Scientist: The target is a DUF4160 domain-containing protein from Pseudomonadota.

Target sequence: MVIVYREYGLSVAIFLNDHEPPHVHVFGDRHAKIGLAGADGRPYLISHYKMKRNDVRRAIAIVNEHQIFLLAKWRDFHG

Starting nanobody, numbered sequentially along the chain: QVQLQESGGGLVQAGESLRLSCAASGGTFGIFAMGWFRQAPGKEREFVASIRWRSGKTYAMDFVKGRFTISRDNSKNTLYLQMNSLKPEDTAVYYCAALVNLSGGRGGNWDVYWGQGTQVTVSS

Structure prediction before any mutation:
Amino acid sequence: MVIVYREYGLSVAIFLNDHEPPHVHVFGDRHAKIGLAGADGRPYLISHYKMKRNDVRRAIAIVNEHQIFLLAKWRDFHG
Amino acid sequence: QVQLQESGGGLVQAGESLRLSCAASGGTFGIFAMGWFRQAPGKEREFVASIRWRSGKTYAMDFVKGRFTISRDNSKNTLYLQMNSLKPEDTAVYYCAALVNLSGGRGGNWDVYWGQGTQVTVSS
Repeated sequence: MVIVYREYGLSVAIFLNDHEPPHVHVFGDRHAKIGLAGADGRPYLISHYKMKRNDVRRAIAIVNEHQIFLLAKWRDFHG
Repeated sequence: QVQLQESGGGLVQAGESLRLSCAASGGTFGIFAMGWFRQAPGKEREFVASIRWRSGKTYAMDFVKGRFTISRDNSKNTLYLQMNSLKPEDTAVYYCAALVNLSGGRGGNWDVYWGQGTQVTVSS
């Protein structure tokens, strides 16, 4: 995996052997998978493993704020 | 097809200002967000700033905060970057990027589209 951004004690990573749809993994004490652009264009939670509700909100906020950057990086790795 | 066309680049002296524009055109499409990236020779393309299209909410990297201002005009599908207090380190090709949906924001895929770039050169 490649860590592409960090904020609020959360690390945002792209896995090199992942598949569509475009998504990132967010790691703190726990982890979440966040889709980069849903049907309405917004990032969306795919899944998480026991992540606190506030950390999920922060993870989604980070992805929203850096959405173009993250999606462009995802395309750089996956085409 | 969405086309993004940057303009407003050029050669300026350190401390001067430039205003970049990026017009989005080409059929029916929905814009969720747009942003500016830059790439200096021999370096990777780096994120500068972005704006959410409907709300106008902006984000900018620390290296440009206080000097660059991103804005947009929804009615013209045009993104702007006001660059003040330019430094030689700001020399780069500046690229416009947009997160768009070719089906007008419904039922289609959202993806990132790029402009051709506009050169900004800041001499000392």

Colleague: All structures and binding effects here come from a model's predictions, not from measurements.

Scientist: What does F32->H + M34->L do to the nanobody?

Colleague: It is predicted to bind worse. In CDR1, F32 rests against target G41, R42 and Q67. Histidine keeps G41 and hydrogen-bonds to the target's D40 backbone, but gives up the other two. Position 34 only grazes target I68 either way. Reduced packing may outweigh the new bond, though neither substitution is isolated. The starting sequence remains the working design.

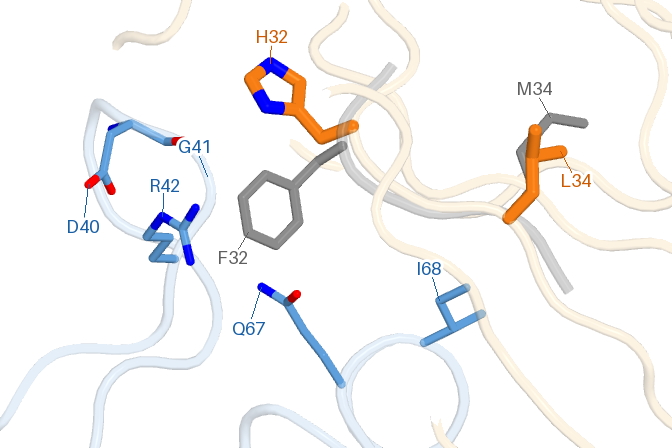
F32->H + M34->L near target D40, G41, R42, Q67 and I68, with old side chains gray, new ones orange and target residues blue. Here and below, any dashes link polar atoms that lie close in one sampled model; the text counts only contacts that most of the models share.

Scientist: And W110->Y, in CDR3?

Colleague: It scores about level, so tryptophan stays. W110 lies across the target loop at A37, D40 and G41, hydrogen-bonding to the G38 and A39 backbone. Tyrosine still covers target A37 and G41 and bonds to the G41 backbone instead. Either ring seems able to combine packing with hydrogen bonding here.

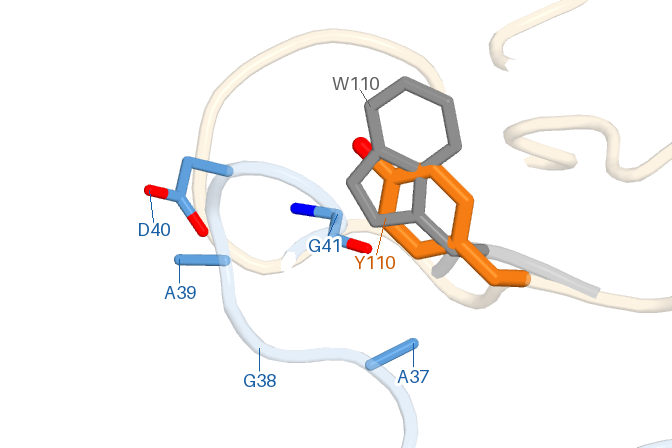
W110->Y beside target A37 to G41.

Scientist: How about M34->R + R52->W?

Colleague: That variant is far less likely to bind, by the model, and is dropped. It has no reliable placement on the target. Tryptophan replaces a CDR2 arginine that hydrogen-bonds to target N64, while position 34 usually points into a nanobody's core, where charge is costly. Either could be responsible.

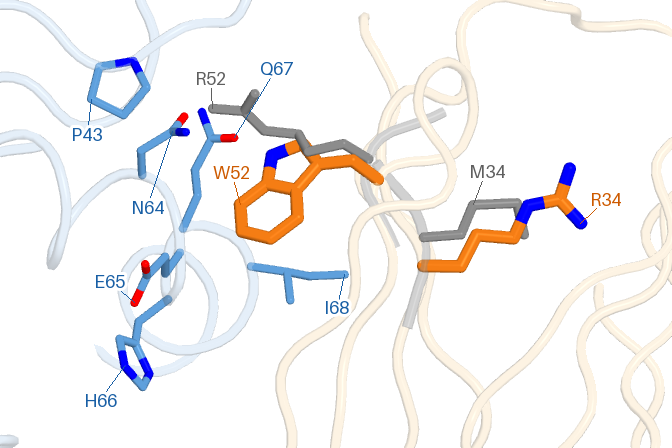
M34->R + R52->W with target P43 and N64 to I68.

Scientist: What happens with G35->M + Y59->R?

Colleague: It scores far below the working design, which stands. The model cannot settle on a complex. Binder G35 sits just by target I68, perhaps with no room for methionine. Binder Y59 lies against target E65, and although arginine could pair with that glutamate in principle, nothing here shows it.

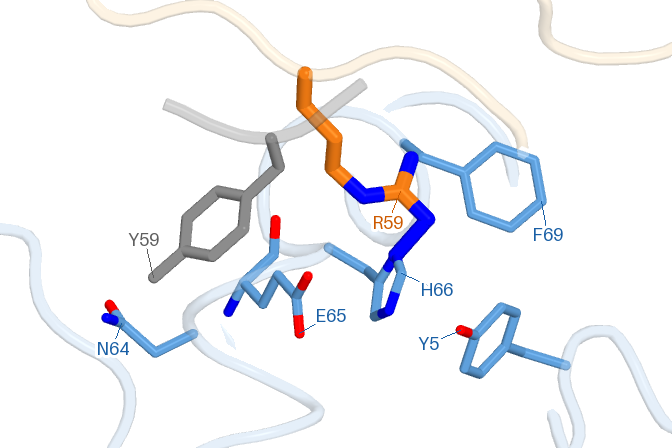
Y59->R with target Y5, N64, E65, H66 and F69.

Scientist: What about F32->E + W110->V?

Colleague: It is inferior by the score and isn't kept. E32 makes no lasting contact. V110 still touches target A37 and G41, but its side chain cannot hydrogen-bond to the loop. Binder A33 and F37 also leave target I68. New salt bridges to target E65 and D76 apparently don't make up for removing both rings.

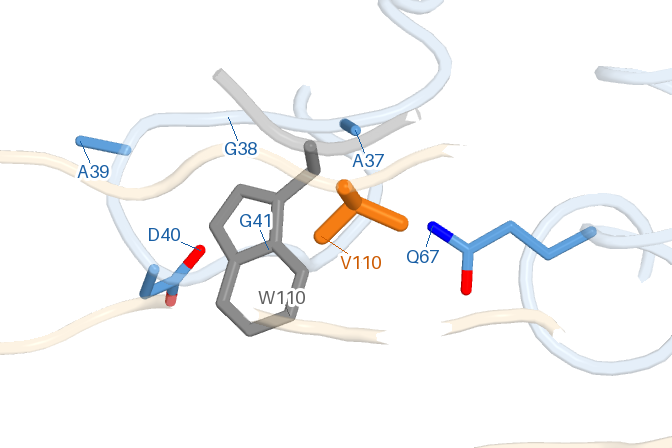
W110->V with target A37 to G41 and Q67.

Scientist: And F32->P + R52->H?

Colleague: Predicted binding hardly changes, so the working design stays. Proline only brushes target G41 and Q67. H52 keeps the hydrogen bond to target N64 and also packs against it, while binder K57 gains a salt bridge with target E65. Those gains may offset the missing phenylalanine and the loss of binder F37's contacts with target I68 and F69.

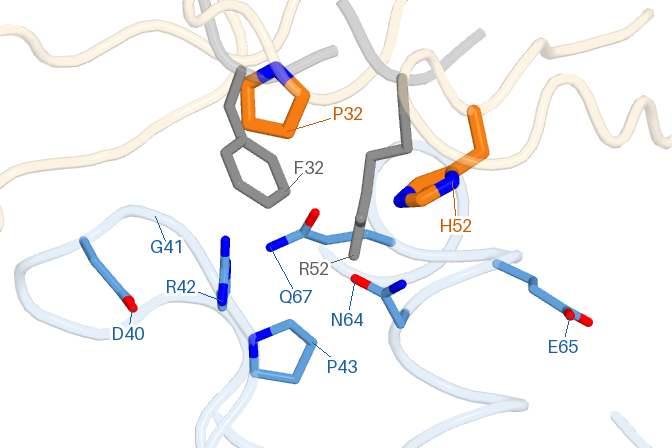
F32->P + R52->H with target D40 to P43, N64, E65 and Q67.

Scientist: What does V112->I do in CDR3?

Colleague: It scores much the same and isn't adopted. Valine packs against L71 on the target helix, whereas isoleucine lightly touches target I68, L71, A72 and R75. The extra carbon seems tolerated without giving a closer fit.

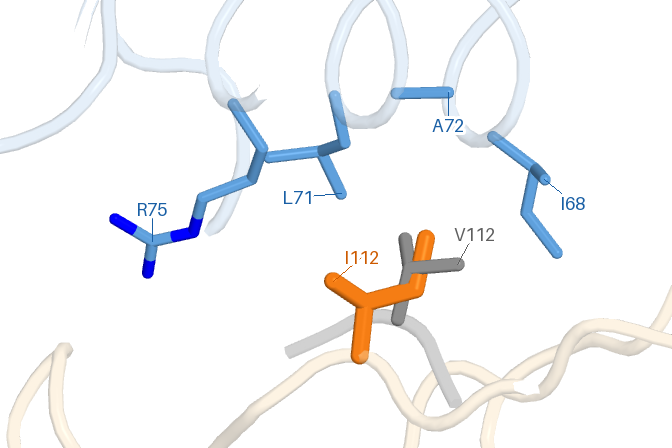
V112->I facing target I68, L71, A72 and R75.

Scientist: How does F32->V + A33->E fare?

Colleague: It is predicted to bind far worse and is discarded, with no dependable pose to inspect. Binder A33 sits on target I68, so glutamate would press a charge against a hydrophobic side chain. That is a plausible cause, but valine also removes the neighboring ring.

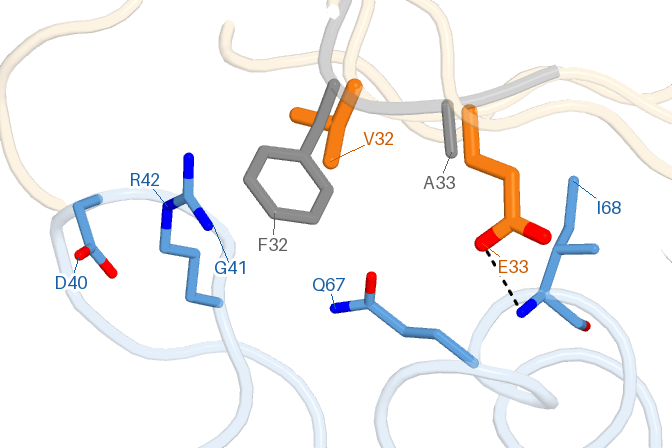
F32->V + A33->E with target D40, G41, R42, Q67 and I68.

Scientist: And W110->K + D111->G?

Colleague: This variant is far inferior by the score, so both original residues stay. Its position on the target is uncertain. It removes the ring covering the target loop together with the salt bridge from binder D111 to target R75, which may leave CDR3 with too little to hold on by.

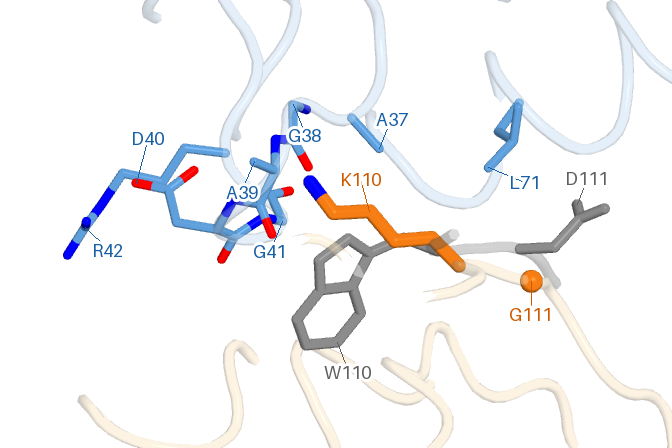
W110->K + D111->G laid onto the earlier design's pose, with target A37 to R42 and L71.

Scientist: What about A33->T + G108->P?

Colleague: It scores above the start and becomes the working design. Threonine keeps alanine's contact with target I68, and position 108 makes no steady contact before or after. Elsewhere, binder F47 gains target I68, binder L99 gains target L71, and binder G107 forms a backbone hydrogen bond with target A39. Threonine may fill the space better, or proline may stiffen CDR3; the pair doesn't separate them.

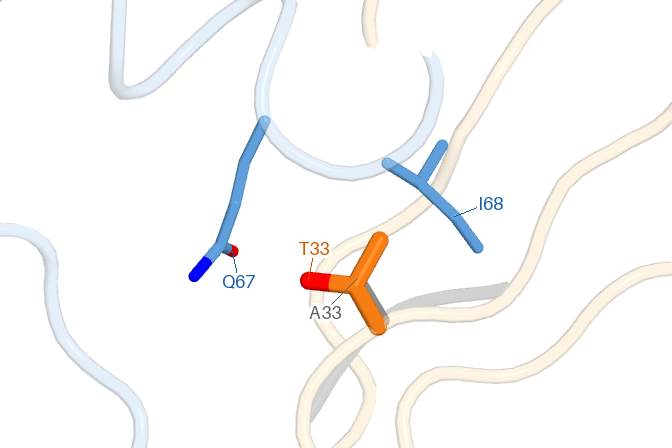
A33->T beside target Q67 and I68.

Scientist: What comes of R106->D + D111->E?

Colleague: The model finds it less likely to bind, so it isn't kept. E111 preserves the salt bridge to target R75. R106 grazes target A39 and D40, whereas D106 has no steady contact, and binder F47 slips off target I68. Repulsion from target D40 or the longer side chain at 111 might be the reason.

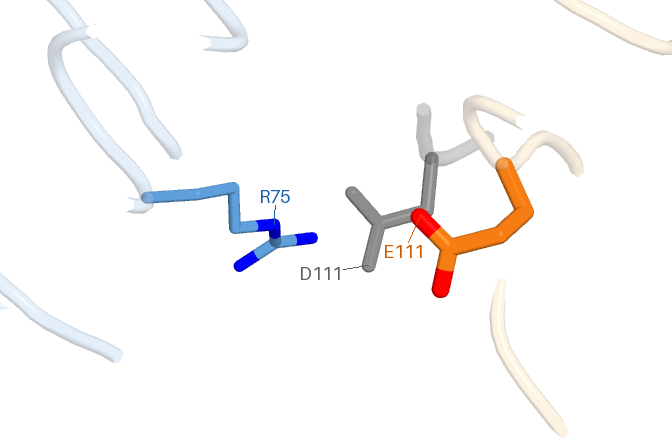
D111->E beside target R75.

Scientist: And F29->D, in CDR1?

Colleague: It is predicted to bind worse, so phenylalanine stays. Neither residue touches the target consistently, yet binder T33 loses target I68. F29 may support the shape of CDR1 from within, which a small charged residue would do poorly.

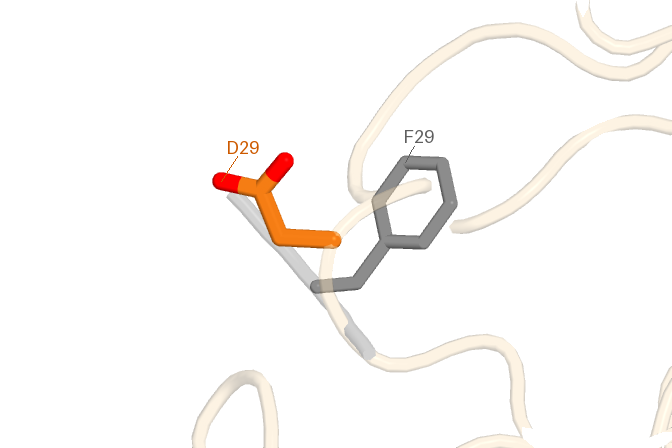
F29->D, with no target residue close enough to be drawn.

Scientist: How about T33->Y?

Colleague: It scores far below the working design, which keeps threonine. Tyrosine itself gains contacts, packing on target Q67 as well as I68 and hydrogen-bonding to the target's N64 and E65 backbone. But binder F47 loses target I68, and binder G107 and W110 lose their bonds to target A39 and G38. The large ring probably displaces the rest of the interface.

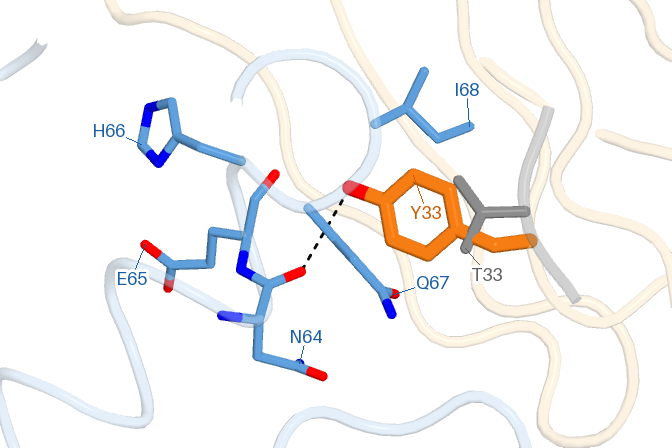
T33->Y with target N64 to I68.

Scientist: What does T58->S + G107->R do?

Colleague: It is superior by the score, and both substitutions join the working design. Neither new residue holds a steady contact, and the backbone bond from 107 to target A39 disappears. However, binder P108 now packs on target A39, binder F47 on target H66, and binder V112 on target A72. The benefit looks indirect and can't be assigned to either substitution.

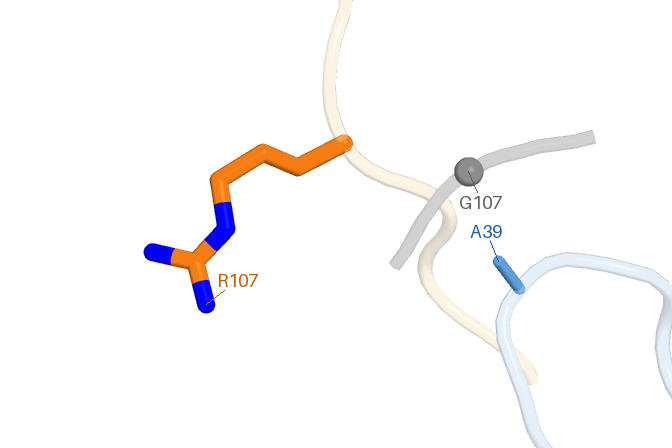
G107->R near target A39.

Scientist: And F32->Y + A97->I?

Colleague: That one is far less likely to bind, by the model, and is set aside. Y32 keeps target G41 and R42 and adds Q67. At the base of CDR3, I97 presses on target I68, which alanine only grazes, while binder F37 and L99 both lose I68. Crowding there is a reasonable guess, though tyrosine could contribute.

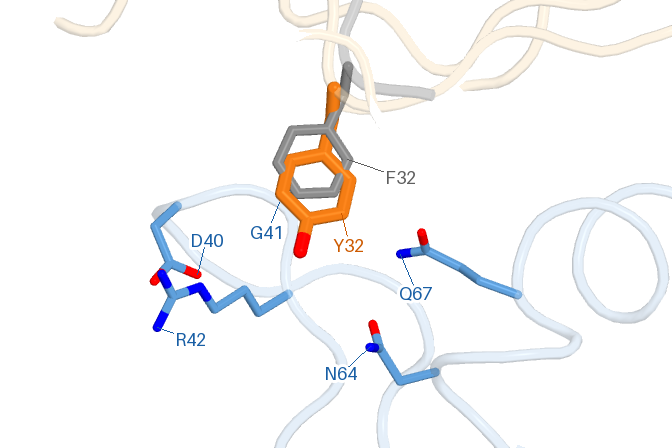
F32->Y with target D40, G41, R42, N64 and Q67.

Scientist: What about P108->E?

Colleague: It scores about even, so proline remains. Glutamate gives up the packing on target A39 and finds no steady partner, while binder R107 picks up target G38. Proline's contact therefore seems dispensable.

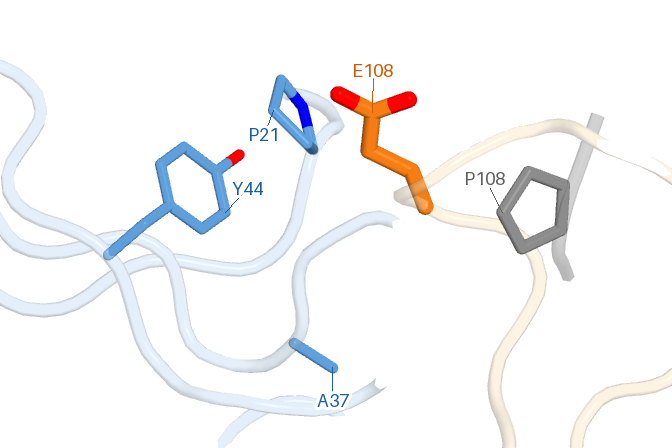
P108->E, with the old binder laid onto the new pose, and target P21, A37 and Y44.

Scientist: How does F32->L fare?

Colleague: It is predicted to bind far worse, and F32 stays. Leucine keeps target G41 but loses R42. Binder F47 also leaves target H66 and I68, and binder R52 loses its bond to target N64. Hydrophobicity alone seems insufficient, and the ring may help seat the binder. Proline is tolerated earlier, but alongside R52->H and in a different background.

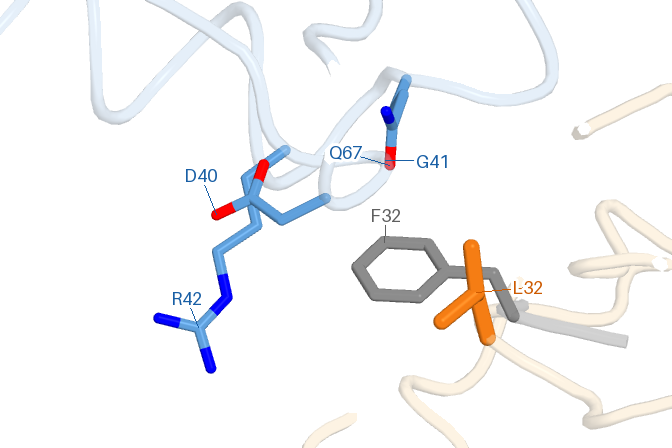
F32->L with target D40, G41, R42 and Q67.

Scientist: And L99->M, in CDR3?

Colleague: The model finds it more likely to bind, making it the working design. Methionine touches the same target residues as leucine: Q67, I68 and L71. Binder D111 now packs against target R75 besides forming the salt bridge. A flexible, unbranched side chain may fit the helix more closely, though the contacts explain little.

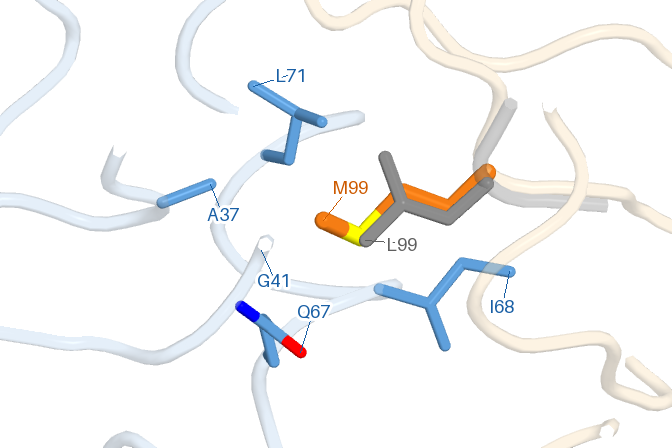
L99->M with target A37, G41, Q67, I68 and L71.

Scientist: What happens with F32->R + G35->T?

Colleague: It is far inferior by the score and is dropped, with no convincing complex. Arginine would put a positive charge near target R42, and threonine adds bulk beside target I68. Both variants that enlarge position 35 score very poorly, but each carries a second substitution.

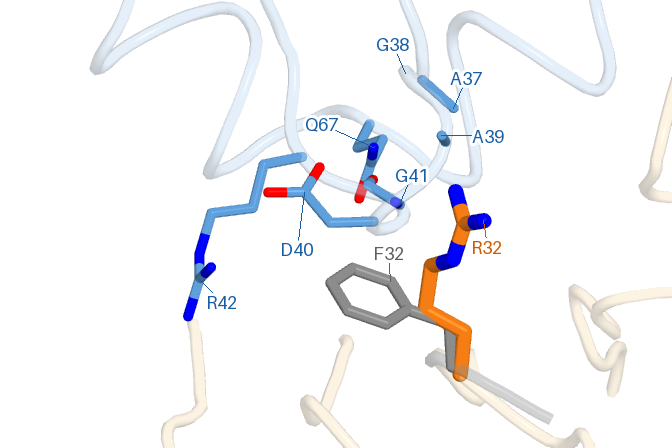
F32->R laid onto the earlier design's pose, with target A37 to R42 and Q67.

Scientist: Which design comes out best overall?

Colleague: The one carrying A33->T + T58->S + L99->M + G107->R + G108->P. It is predicted to bind far better than the start, and the model is confident of its interface.

Final sequence: QVQLQESGGGLVQAGESLRLSCAASGGTFGIFTMGWFRQAPGKEREFVASIRWRSGKSYAMDFVKGRFTISRDNSKNTLYLQMNSLKPEDTAVYYCAAMVNLSGGRRPNWDVYWGQGTQVTVSS

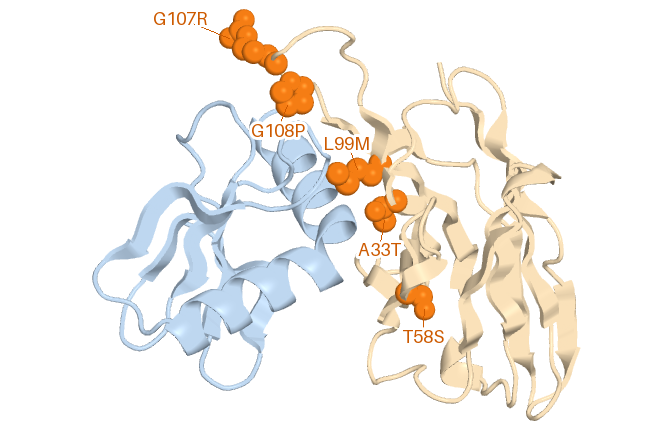
The final complex, target pale blue and binder pale orange, with side chains that differ from the start as orange spheres.

Scientist: So what does this target want from a binder?

Colleague: The predictions favor close hydrophobic packing on the target's helical stretch, especially I68, F69, L71 and A72. The binder supplies it through framework F37, F47 and W114, a small residue at 33, and M99 and V112 in CDR3. Around that patch, binder R52 hydrogen-bonds to target N64 and Q67, binder Y59 lies on target E65 and H66, and binder E44 and D111 pair with target K73 and R75.

For the target loop from A37 to R42, they favor phenylalanine at binder position 32 and a hydrogen-bonding aromatic at 110, either tryptophan or tyrosine.

Avoid leucine at 32, tyrosine at 33 and aspartate at 29. With less certainty, since the evidence comes from paired substitutions, avoid charge at 33, bulk at 35 or 97, and removing W110 and D111 together. New contacts at one position can cost more elsewhere, so the predictions favor substitutions that preserve the packing on both the helix and the loop.